# Meeting a Helical Surface of Aromatic Rings and Acids

## The site and the starting design

The target is a periplasmic protein from Campylobacter, and the site on it is mostly helical. It poses a mixed chemical problem. Nonpolar and aromatic side chains (F51, V52, Y55, M59, Y71, Y74, M113) offer greasy surface to cover, while acids (E48, E56, E64, D115, E116) stand among them and lysines (K109, K140, K141) sit nearby. A binder has to cover the first group without leaving the charges badly matched.

Everything here, structures and outcomes alike, is computed; no assay has tested whether any of these designs binds.

Target sequence: MTLDTITKIITIVGFCLAFFQLRNVIKNTKVNVLKTEFDIFGKISEKEKIFVDCYEQSMLSSEESKTQEYYSLYKKSKEQYLSELNLVCLYILEGYFTRKHFFQEYGSKTFSMYDEIKDKDYTSINKLCKKYRCELSKYKK

The starting binder is a 92-residue miniprotein that lays a β-sheet on the site, with helix 1 at one side.

Starting design: EKFNPELAIYKLAAEISAFASKNGKKFREEFLYNPSTNSAAVLFFIKGKIIKVRISADGSYKAVYFNKKGKKIKIKDPKKLTKKELKEIIKQ

This is the structural model for those sequences.
């Protein structure tokens, strides 16, 4: 067996290994993107629950001081919810997340909050709602 | 044509505020919104009392306050709050 033939075999094996490794990197990257999307939607859902619970507790409380405490928590949790929602809207505008999945789950909720946040604090929510107004209006109740 | 709970609660708050001002009472109002149920609410802080009004997406109103014993007292018609009712709520 010649040195030339051995070199060709080693080169072919090297290409096959590199191609197989590249395919595995692509697969792992796709899985990581899906995990990231799932985690962020879970964070929005968790913050929404806290925000809504503070709303309900402020209405149910029989004590004046507790009502004010829950209202303060409502305002804080609302800001945290809107900040997370704004970040997801940015990711959708930049093409990192699937618009269809977000609109199905949060479309009506995002559009409902739009009128309340028409200032500069949550620009990505505003941009998304303006860009996709017709599509989002289908989910408003 | 479509009912808007947020607009409805702001209109009610303006009416109650005007009524309270004419009777020499100052109050603080804080608004809440729940996007999950599309419901809106206002908390009126009047001389150590809180009137709580909620409007549901279907247009129904619920208004309550709590007396000094913690008992929930329903306000029958928050759109037509009378001077007598307001005095009773403040008096405890």
């Amino acid at each position: 067996m010649t040195l030339d033939t051995i070199t060709k075999i080693i080169t072919i094996v090297g290409f096959c290994l590199a191609f197989f490794q590249l395919r595995n990197v692509i697969k792992n990257t796709k899985v990581n993107v899906l995990k990231t999307e799932f985690d962020i939607f879970g964070k929005i859902s968790e913050k929404e629950k806290i925000f809504v619970d503070c709303y309900e507790q402020s209405m149910l409380s029989s004590e004046e001081s507790k009502t004010q405490e829950y209202y303060s928590l409502y305002k804080k949790s609302k800001e945290q919810y809107l900040s997370e929602l704004n970040l997801v809207c940015l990711y959708i505008l930049e093409g990192y997340f699937t618009r269809k999945h977000f609109f199905q789950e949060y479309g009506s909720k995002t559009f409902s909050m739009y009128d309340e946040i028409k200032d500069k604090d949550y620009t990505s929510i505003n941009k998304l709602c303006k860009k996709y107004r017709c599509e989002l209006s289908k989910y408003k109740k | 044509e479509k009912f808007n709970p947020e607009l409805a609660i702001y209109k009610l708050a303006a009416e109650i505020s005007a009524f309270a001002s004419k009777n020499g009472k100052k109050f603080r109002e804080e608004f809440l919104y729940n996007p999950s149920t599309n419901s809106a609410a206002v908390l009126f802080f009047i001389k150590g009392k809180i009137i709580k009004v909620r409007i549901s997406a279907d247009g129904s109103y619920k208004a309550v306050y709590f007396n000094k014993k913690g008992k929930k007292i329903k306000i029958k018609d928050p759109k037509k709050l009378t001077k007598k009712e307001l005095k009773e709520i403040i008096k405890q």

In its modelled complex, binder L32 on strand 1 packs among target Y55, Y71 and Y74, and L43 on strand 2 packs on T67 and Y71. On strand 3, K52 hydrogen-bonds to T67 and to the backbone of S58 and S61, while R54 forms a salt bridge with E56. Binder E6, on helix 1, lies close to target E116, which has the same charge. This design is the first current lead.

## Across strands 1, 2 and 3

Q: Does the double substitution S to E at position 36 and L to H at position 43 confer improved recognition of the target?

A: No, predicted recognition worsens, and by a large margin. In the current lead, S36, in the loop before strand 2, hydrogen-bonds to target E48, and L43 packs on T67 and Y71. E36 instead puts a negative charge near E48, and H43 turns to S58 and T67, losing Y71. Repulsion between the two acids may contribute, but the substitutions are not separated. The starting design remains the lead.

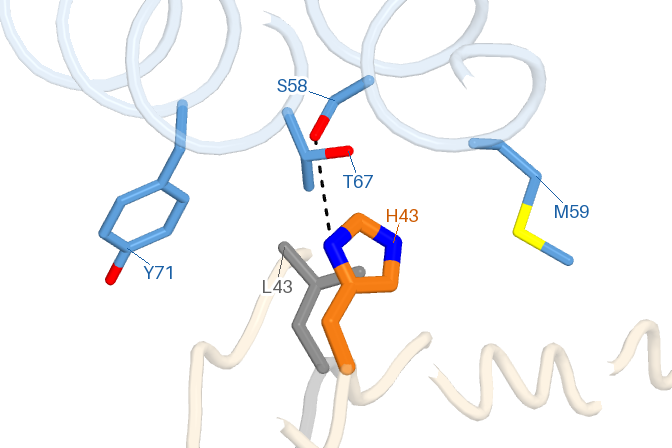
L to H at position 43, with the old side chain in gray, the new one in orange and target residues S58, M59, T67 and Y71 in blue. Dashes in these pictures mark polar contacts in a single prediction; some don't hold up in repeat predictions, and the text doesn't count them.

Q: Determine whether the variant with N to V at position 38 and R to L at position 54 retains, exceeds, or falls short of the binding of the current lead.

A: It falls far short of it in the predictions. N38, on strand 2, has no steady target contact before or after. R54, on strand 3, pairs with target E56 and packs on M59; L54 only grazes Y55 and M59. Leucine has no charge to offer E56, a likely part of the loss, though N38V is not tested alone. The lead is unchanged.

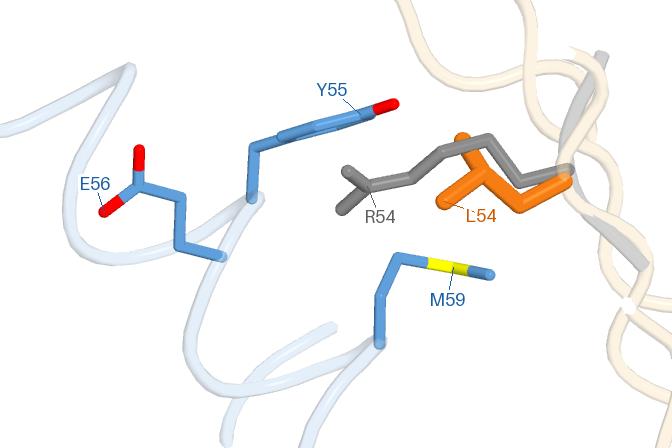
R to L at position 54, shown with target residues Y55, E56 and M59.

Q: Assess whether the variant with K to G at position 52 and A to I at position 57 is likely to gain or lose affinity for the target.

A: It is likely to lose affinity, with a large predicted drop. K52 sits mid-strand 3, bonding to T67 and to the backbone of S58 and S61 while packing on M59 and T67. A57, in a loop, makes no steady contact. The variant's pose is too uncertain to read, but glycine has no side chain with which to replace what lysine does. The starting design stays in front.

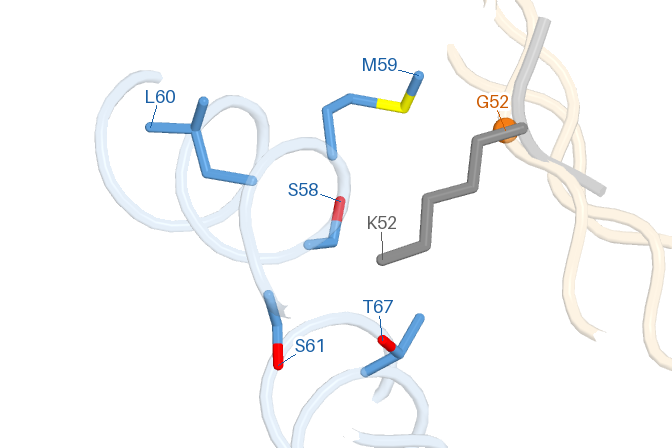
K to G at position 52, laid onto the earlier design's pose, near target residues S58, M59, L60, S61 and T67.

Q: I would like to ask, if you don't mind, whether L to I at position 32 together with R to K at position 54 is bad news for the binding of the binder.

A: Yes, it's bad news: the predicted loss is large. L32 packs among the target rings Y55, Y71 and Y74, and R54 pairs with E56. Both replacements are conservative, since isoleucine is still nonpolar and lysine still positive. No trustworthy pose emerges to show what changes; isoleucine's different shape may suit the rings less well. The lead does not change.

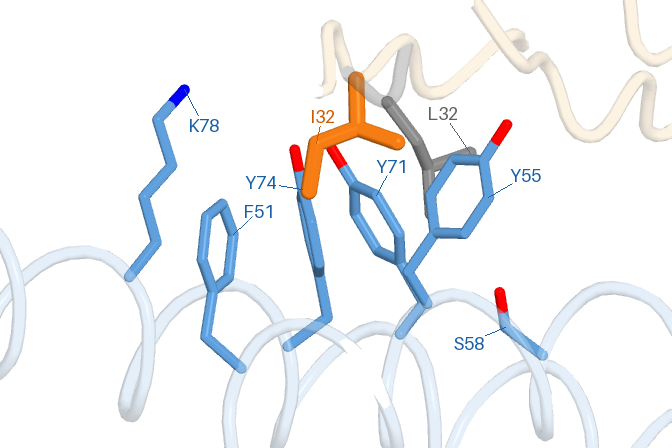
L to I at position 32, laid onto the earlier design's pose, with target residues F51, Y55, S58, Y71, Y74 and K78.

## Strands 1 and 2, and the N-terminal end

Q: Does the pair F to L at position 31 and L to F at position 43 confer improved recognition of the target?

A: No, recognition is predicted to worsen greatly. On strand 1, position 31 touches Y71 and Y74 only lightly, with either side chain. On strand 2, F43 keeps T67 but trades Y71 for S58 and M59. Binder F45 loses its packing on Q68, while R28 gains a salt bridge with E64 and both E6 and Y33 pack on E116. With contacts both gained and lost, the model does not explain so large a drop. The starting design is still the lead.

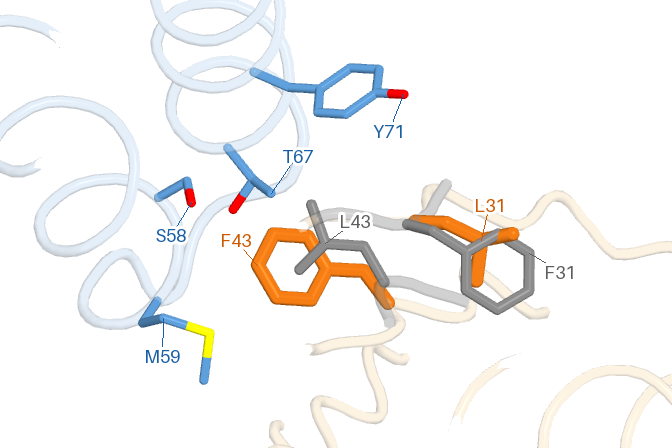
F to L at position 31 and L to F at position 43, drawn with target residues S58, M59, T67 and Y71.

Q: Determine whether the variant carrying K to E at position 2 and R to A at position 28 retains, exceeds, or falls short of the binding of the current lead.

A: It falls short of it, by a wide predicted margin. K2, near the N-terminus, only brushes target K140 and K141, and R28 on strand 1 makes equally light contact with Q68. On charge alone, E2 might look better suited to two lysines. The variant has no dependable pose, and contacts this slight do not account for the result. Neither substitution is carried forward.

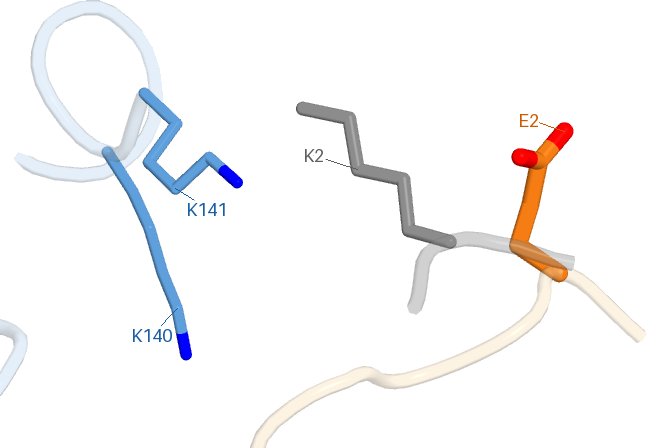
K to E at position 2, laid onto the earlier design's pose, beside target residues K140 and K141.

Q: Assess whether the variant with N to G at position 34 and S to R at position 39 is likely to gain or lose affinity for the target.

A: It is likely to lose affinity, and the predicted loss is large. N34, on strand 1, packs on V52 and Y55, while S39, on strand 2, hydrogen-bonds to Y55. The substitutions remove one side chain and greatly enlarge another around the same target tyrosine. That change in bulk may disturb the fit, but the new pose is unreliable and the two effects cannot be told apart. The lead stands.

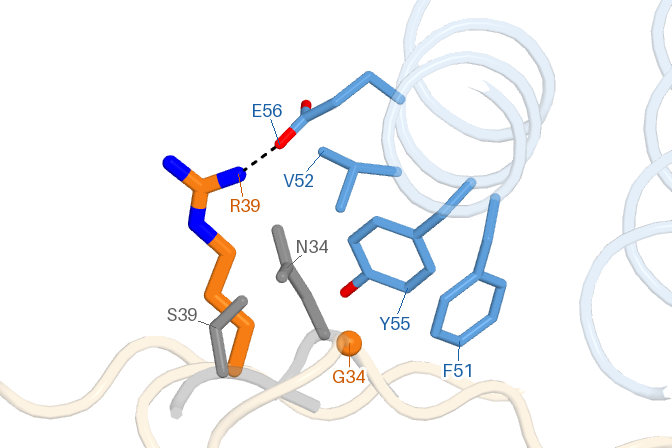
N to G at position 34 and S to R at position 39, with target residues F51, V52, Y55 and E56.

Q: I would like to ask, if you don't mind, whether E to I at position 6 together with F to L at position 45 is bad news for the binding of the binder.

A: Yes, it's bad news, with a plain predicted loss. I6 removes the like charge near E116 but finds no steady contact of its own. L45 packs on Y71, where F45 had packed on Q68. The binder also shifts on the target, and L32 loses both Y71 and Y74. That lost nonpolar packing is a plausible cause, though either substitution could have prompted the shift. The starting design remains the lead.

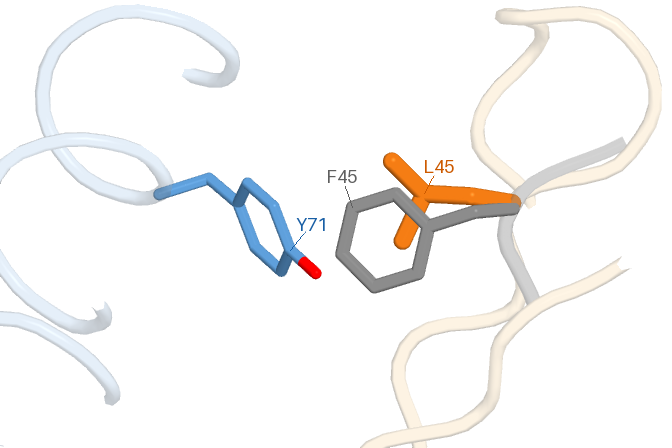
F to L at position 45, with the old binder laid onto the new pose and target residue Y71 drawn.

## Helix 1, with strands 1 and 2

Q: Does the combination of E to Q at position 6 and E to G at position 30 confer improved recognition of the target?

A: Yes, predicted recognition improves plainly. Q6 packs on target E116, where E6 had set one negative charge near another; relief of that repulsion is a reasonable inference. On strand 1, G30 gives up the hydrogen bond and most of the packing that E30 had with Y71. The gain belongs to the pair, since neither is tested alone. Both Q6 and G30 are carried forward in the new current lead.

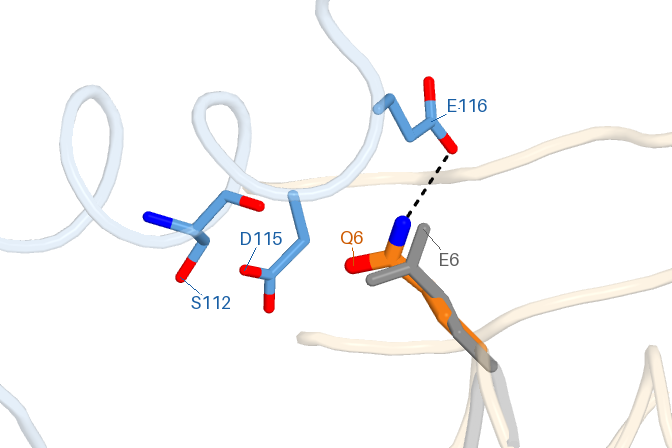
E to Q at position 6, with target residues S112, D115 and E116.

Q: Determine whether the variant with Q to F at position 6 and L to F at position 43 retains, exceeds, or falls short of the binding of the current lead.

A: It falls short of it, plainly, in the predictions. F6 has no steady contact, where Q6 packed on E116; a nonpolar ring offers little to an acid. F43 still packs on T67 and Y71, as L43 does, yet R54 loses its packing on Y55. The share owed to each substitution is unknown. The lead keeps Q6 and L43.

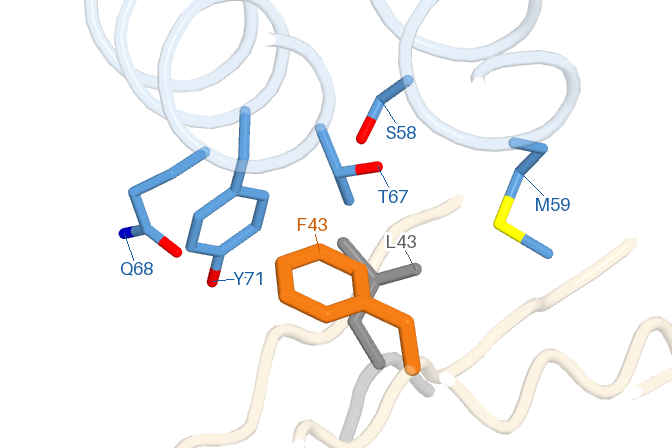
L to F at position 43, shown with target residues S58, M59, T67, Q68 and Y71.

## Strands 3 and 4, and the middle of strand 1

Q: Assess whether the variant with I to T at position 50 and F to L at position 66 is likely to gain or lose affinity for the target.

A: Likely neither; predicted affinity roughly holds. On strand 3, I50 packs on E64, while T50 only skims E64 and T67. On strand 4, L66 keeps the packing of F66 on S62 and adds E63. Elsewhere, binder K72 gains a hydrogen bond to the backbone of L60. These small gains may offset the weaker contact at position 50. Neither substitution is adopted.

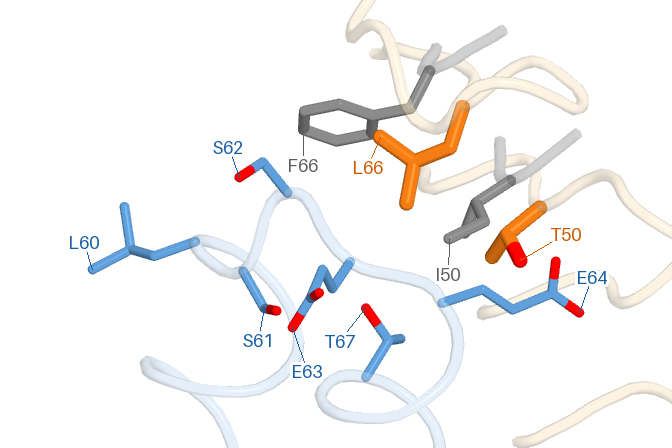
I to T at position 50 and F to L at position 66, near target residues L60, S61, S62, E63, E64 and T67.

Q: I would like to ask, if you don't mind, whether Y to M at position 33 together with K to I at position 52 is bad news for the binding of the binder.

A: Yes, it's bad news, and the predicted loss is large. M33 keeps every listed contact of Y33: the backbone hydrogen bond to Y74 and the packing on S112, M113 and E116. I52 keeps only the packing on M59, because its nonpolar side chain cannot make lysine's hydrogen bonds. That loss is the likelier cause, though the pair is not separated. The lead is unchanged.

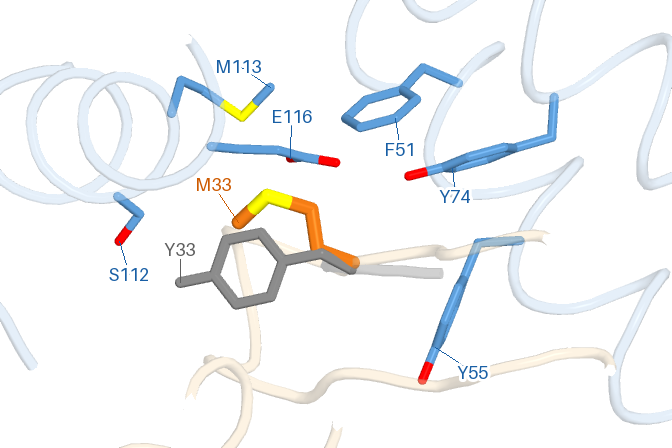
Y to M at position 33, with target residues F51, Y55, Y74, S112, M113 and E116.

Q: Does the pair L to I at position 32 and I to M at position 50 confer improved recognition of the target?

A: No, recognition is predicted to worsen greatly. In the current lead, L32 packs on Y55, M59, Y71 and Y74, and I50 packs on E64. Both replacements are nonpolar, so polarity is not the issue; a poorer fit of shape at position 32 is possible. The model settles on no clear pose, so this remains a guess. The lead keeps L32 and I50.

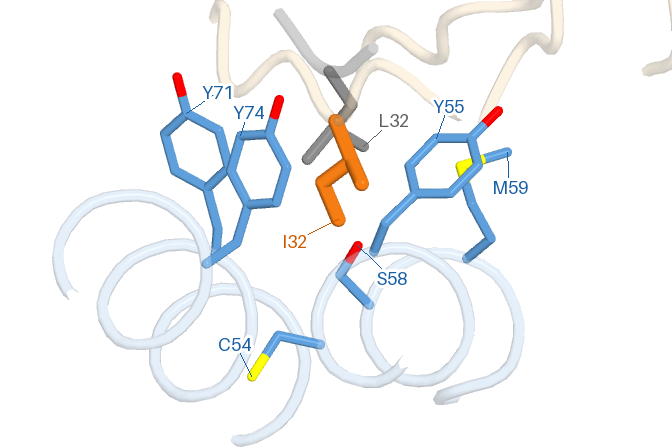
L to I at position 32, laid onto the earlier design's pose, with target residues C54, Y55, S58, M59, Y71 and Y74.

Q: Determine whether the variant with L to N at position 32 and A to R at position 40 retains, exceeds, or falls short of the binding of the current lead.

A: It falls far short of it, by prediction. N32 puts a polar side chain where leucine packs among tyrosines and M59, a likely mismatch. A40, on strand 2, lightly touches Y55, and arginine there is much larger. Without a dependable pose, the blame cannot be divided. Neither substitution is kept.

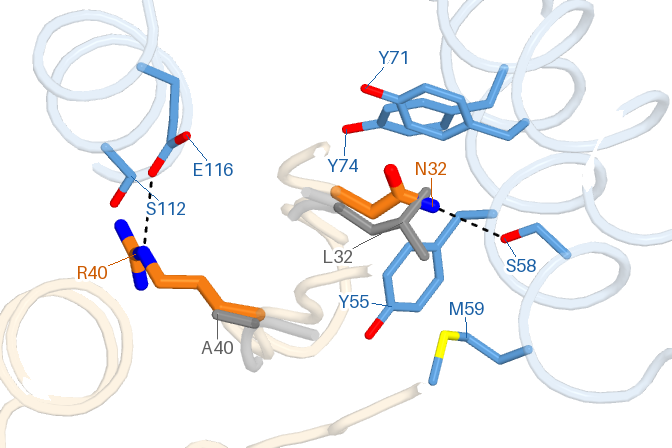
L to N at position 32 and A to R at position 40, with target residues Y55, S58, M59, Y71, Y74, S112 and E116.

## The loop before strand 2, strand 3 and helix 1

Q: Assess whether the variant with S to Q at position 36 and S to V at position 39 is likely to gain or lose affinity for the target.

A: Likely neither; affinity probably holds, according to the predictions. Q36 replaces the hydrogen bond of S36 to E48 with packing on E48 and V52. V39 loses the hydrogen bond of S39 to Y55 and touches that ring only lightly, and R54 no longer packs on Y55. The longer side chain at position 36 may compensate for these losses. The lead keeps both serines.

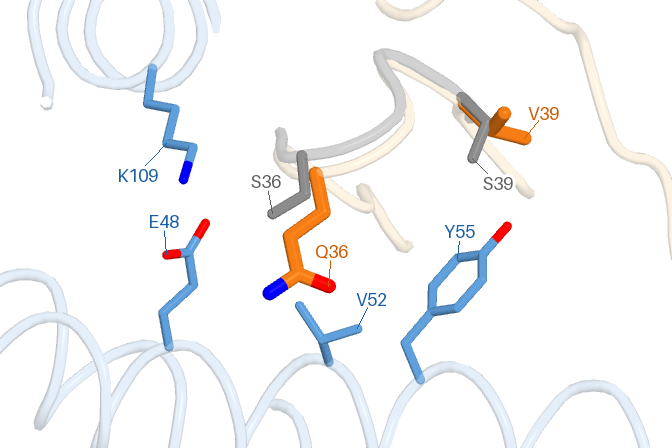
S to Q at position 36 and S to V at position 39, drawn with target residues E48, V52, Y55 and K109.

Q: I would like to ask, if you don't mind, whether R to E at position 54 together with F to K at position 66 is bad news for the binding of the binder.

A: Yes, it's bad news: a large loss is predicted. R54 packs on Y55 and pairs with target E56; E54 would bring a negative charge to that acid, so repulsion is a likely factor. F66 packs on S62, and its replacement by lysine may also matter. No firm pose is available to decide. The lead stays as it is.

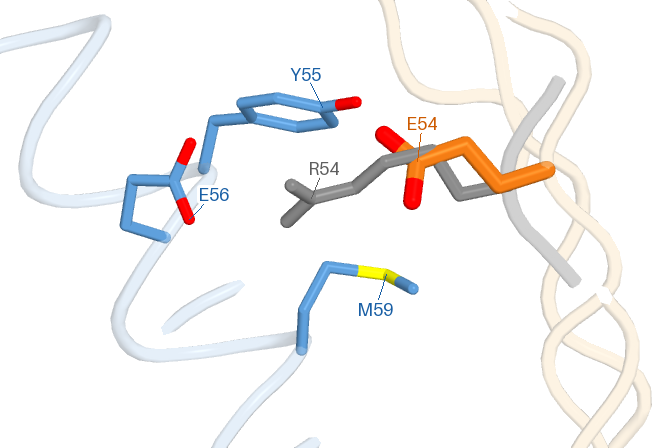
R to E at position 54, laid onto the earlier design's pose, with target residues Y55, E56 and M59.

Q: Does the combination of Q to K at position 6 and S to V at position 36 confer improved recognition of the target?

A: Yes, predicted recognition improves plainly. K6 forms salt bridges with target D115 and E116 and hydrogen-bonds to the backbone of S112, where Q6 only packed on E116. V36 gives up the hydrogen bond to E48 and packs on E48 and V52. Opposite charges at position 6 offer a sound reason for a gain, but V36 may share in it. Both substitutions join G30 in the new lead.

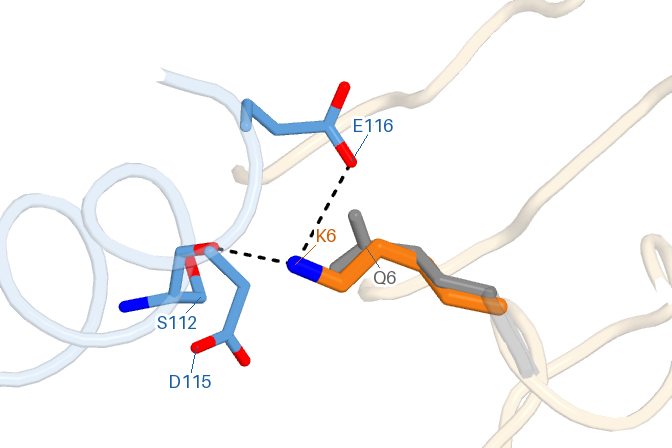
Q to K at position 6, with target residues S112, D115 and E116.

## The whole interface

The last lead is the best design overall. It differs from the starting design by K6, G30 and V36, and it is predicted to bind better.

Final design: EKFNPKLAIYKLAAEISAFASKNGKKFREGFLYNPVTNSAAVLFFIKGKIIKVRISADGSYKAVYFNKKGKKIKIKDPKKLTKKELKEIIKQ

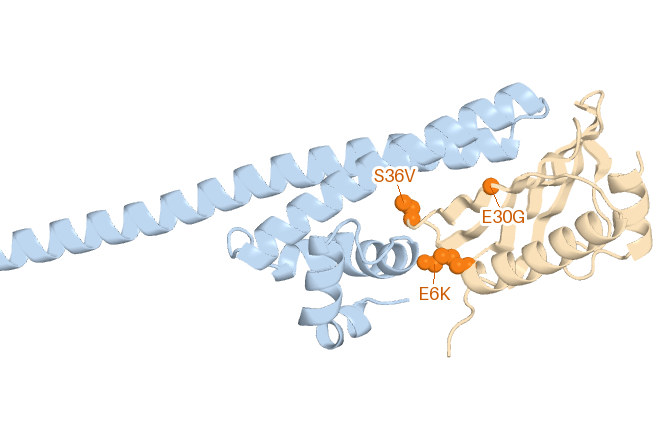
The whole final complex, with the target in pale blue, the binder in pale orange and the side chains that differ from the start as orange spheres.

## What this target wants from a binder

The predictions favor a nonpolar sheet face bordered by positive charge. At the center, position 32 favors leucine, packed among Y55, Y71 and Y74: isoleucine (in two variants) and asparagine all come with large predicted losses, though always beside a second substitution. Position 43 also favors leucine, since histidine and phenylalanine both accompany losses, again never alone.

On strand 3, position 52 favors lysine, which reaches T67 and the backbone of S58 and S61; glycine and isoleucine both coincide with large losses. Position 54 favors arginine, facing E56. Leucine, lysine and glutamate all fare much worse there, but the lysine variant also carries L32I, so it says little about lysine itself.

On helix 1, position 6 favors a side chain suited to D115 and E116. Lysine appears in the best design and glutamine in an improved one, while phenylalanine and isoleucine find no steady contact. Position 36 seems more adaptable: valine and glutamine both pack on E48 and V52, whereas glutamate, in a much weaker pair, brings like charge to E48.

What to avoid, then, is negative charge facing the target's acids, polar side chains among its tyrosines, and loss of the lysine at position 52. Because every variant changes two positions at once, these are preferences to test one substitution at a time, not settled rules.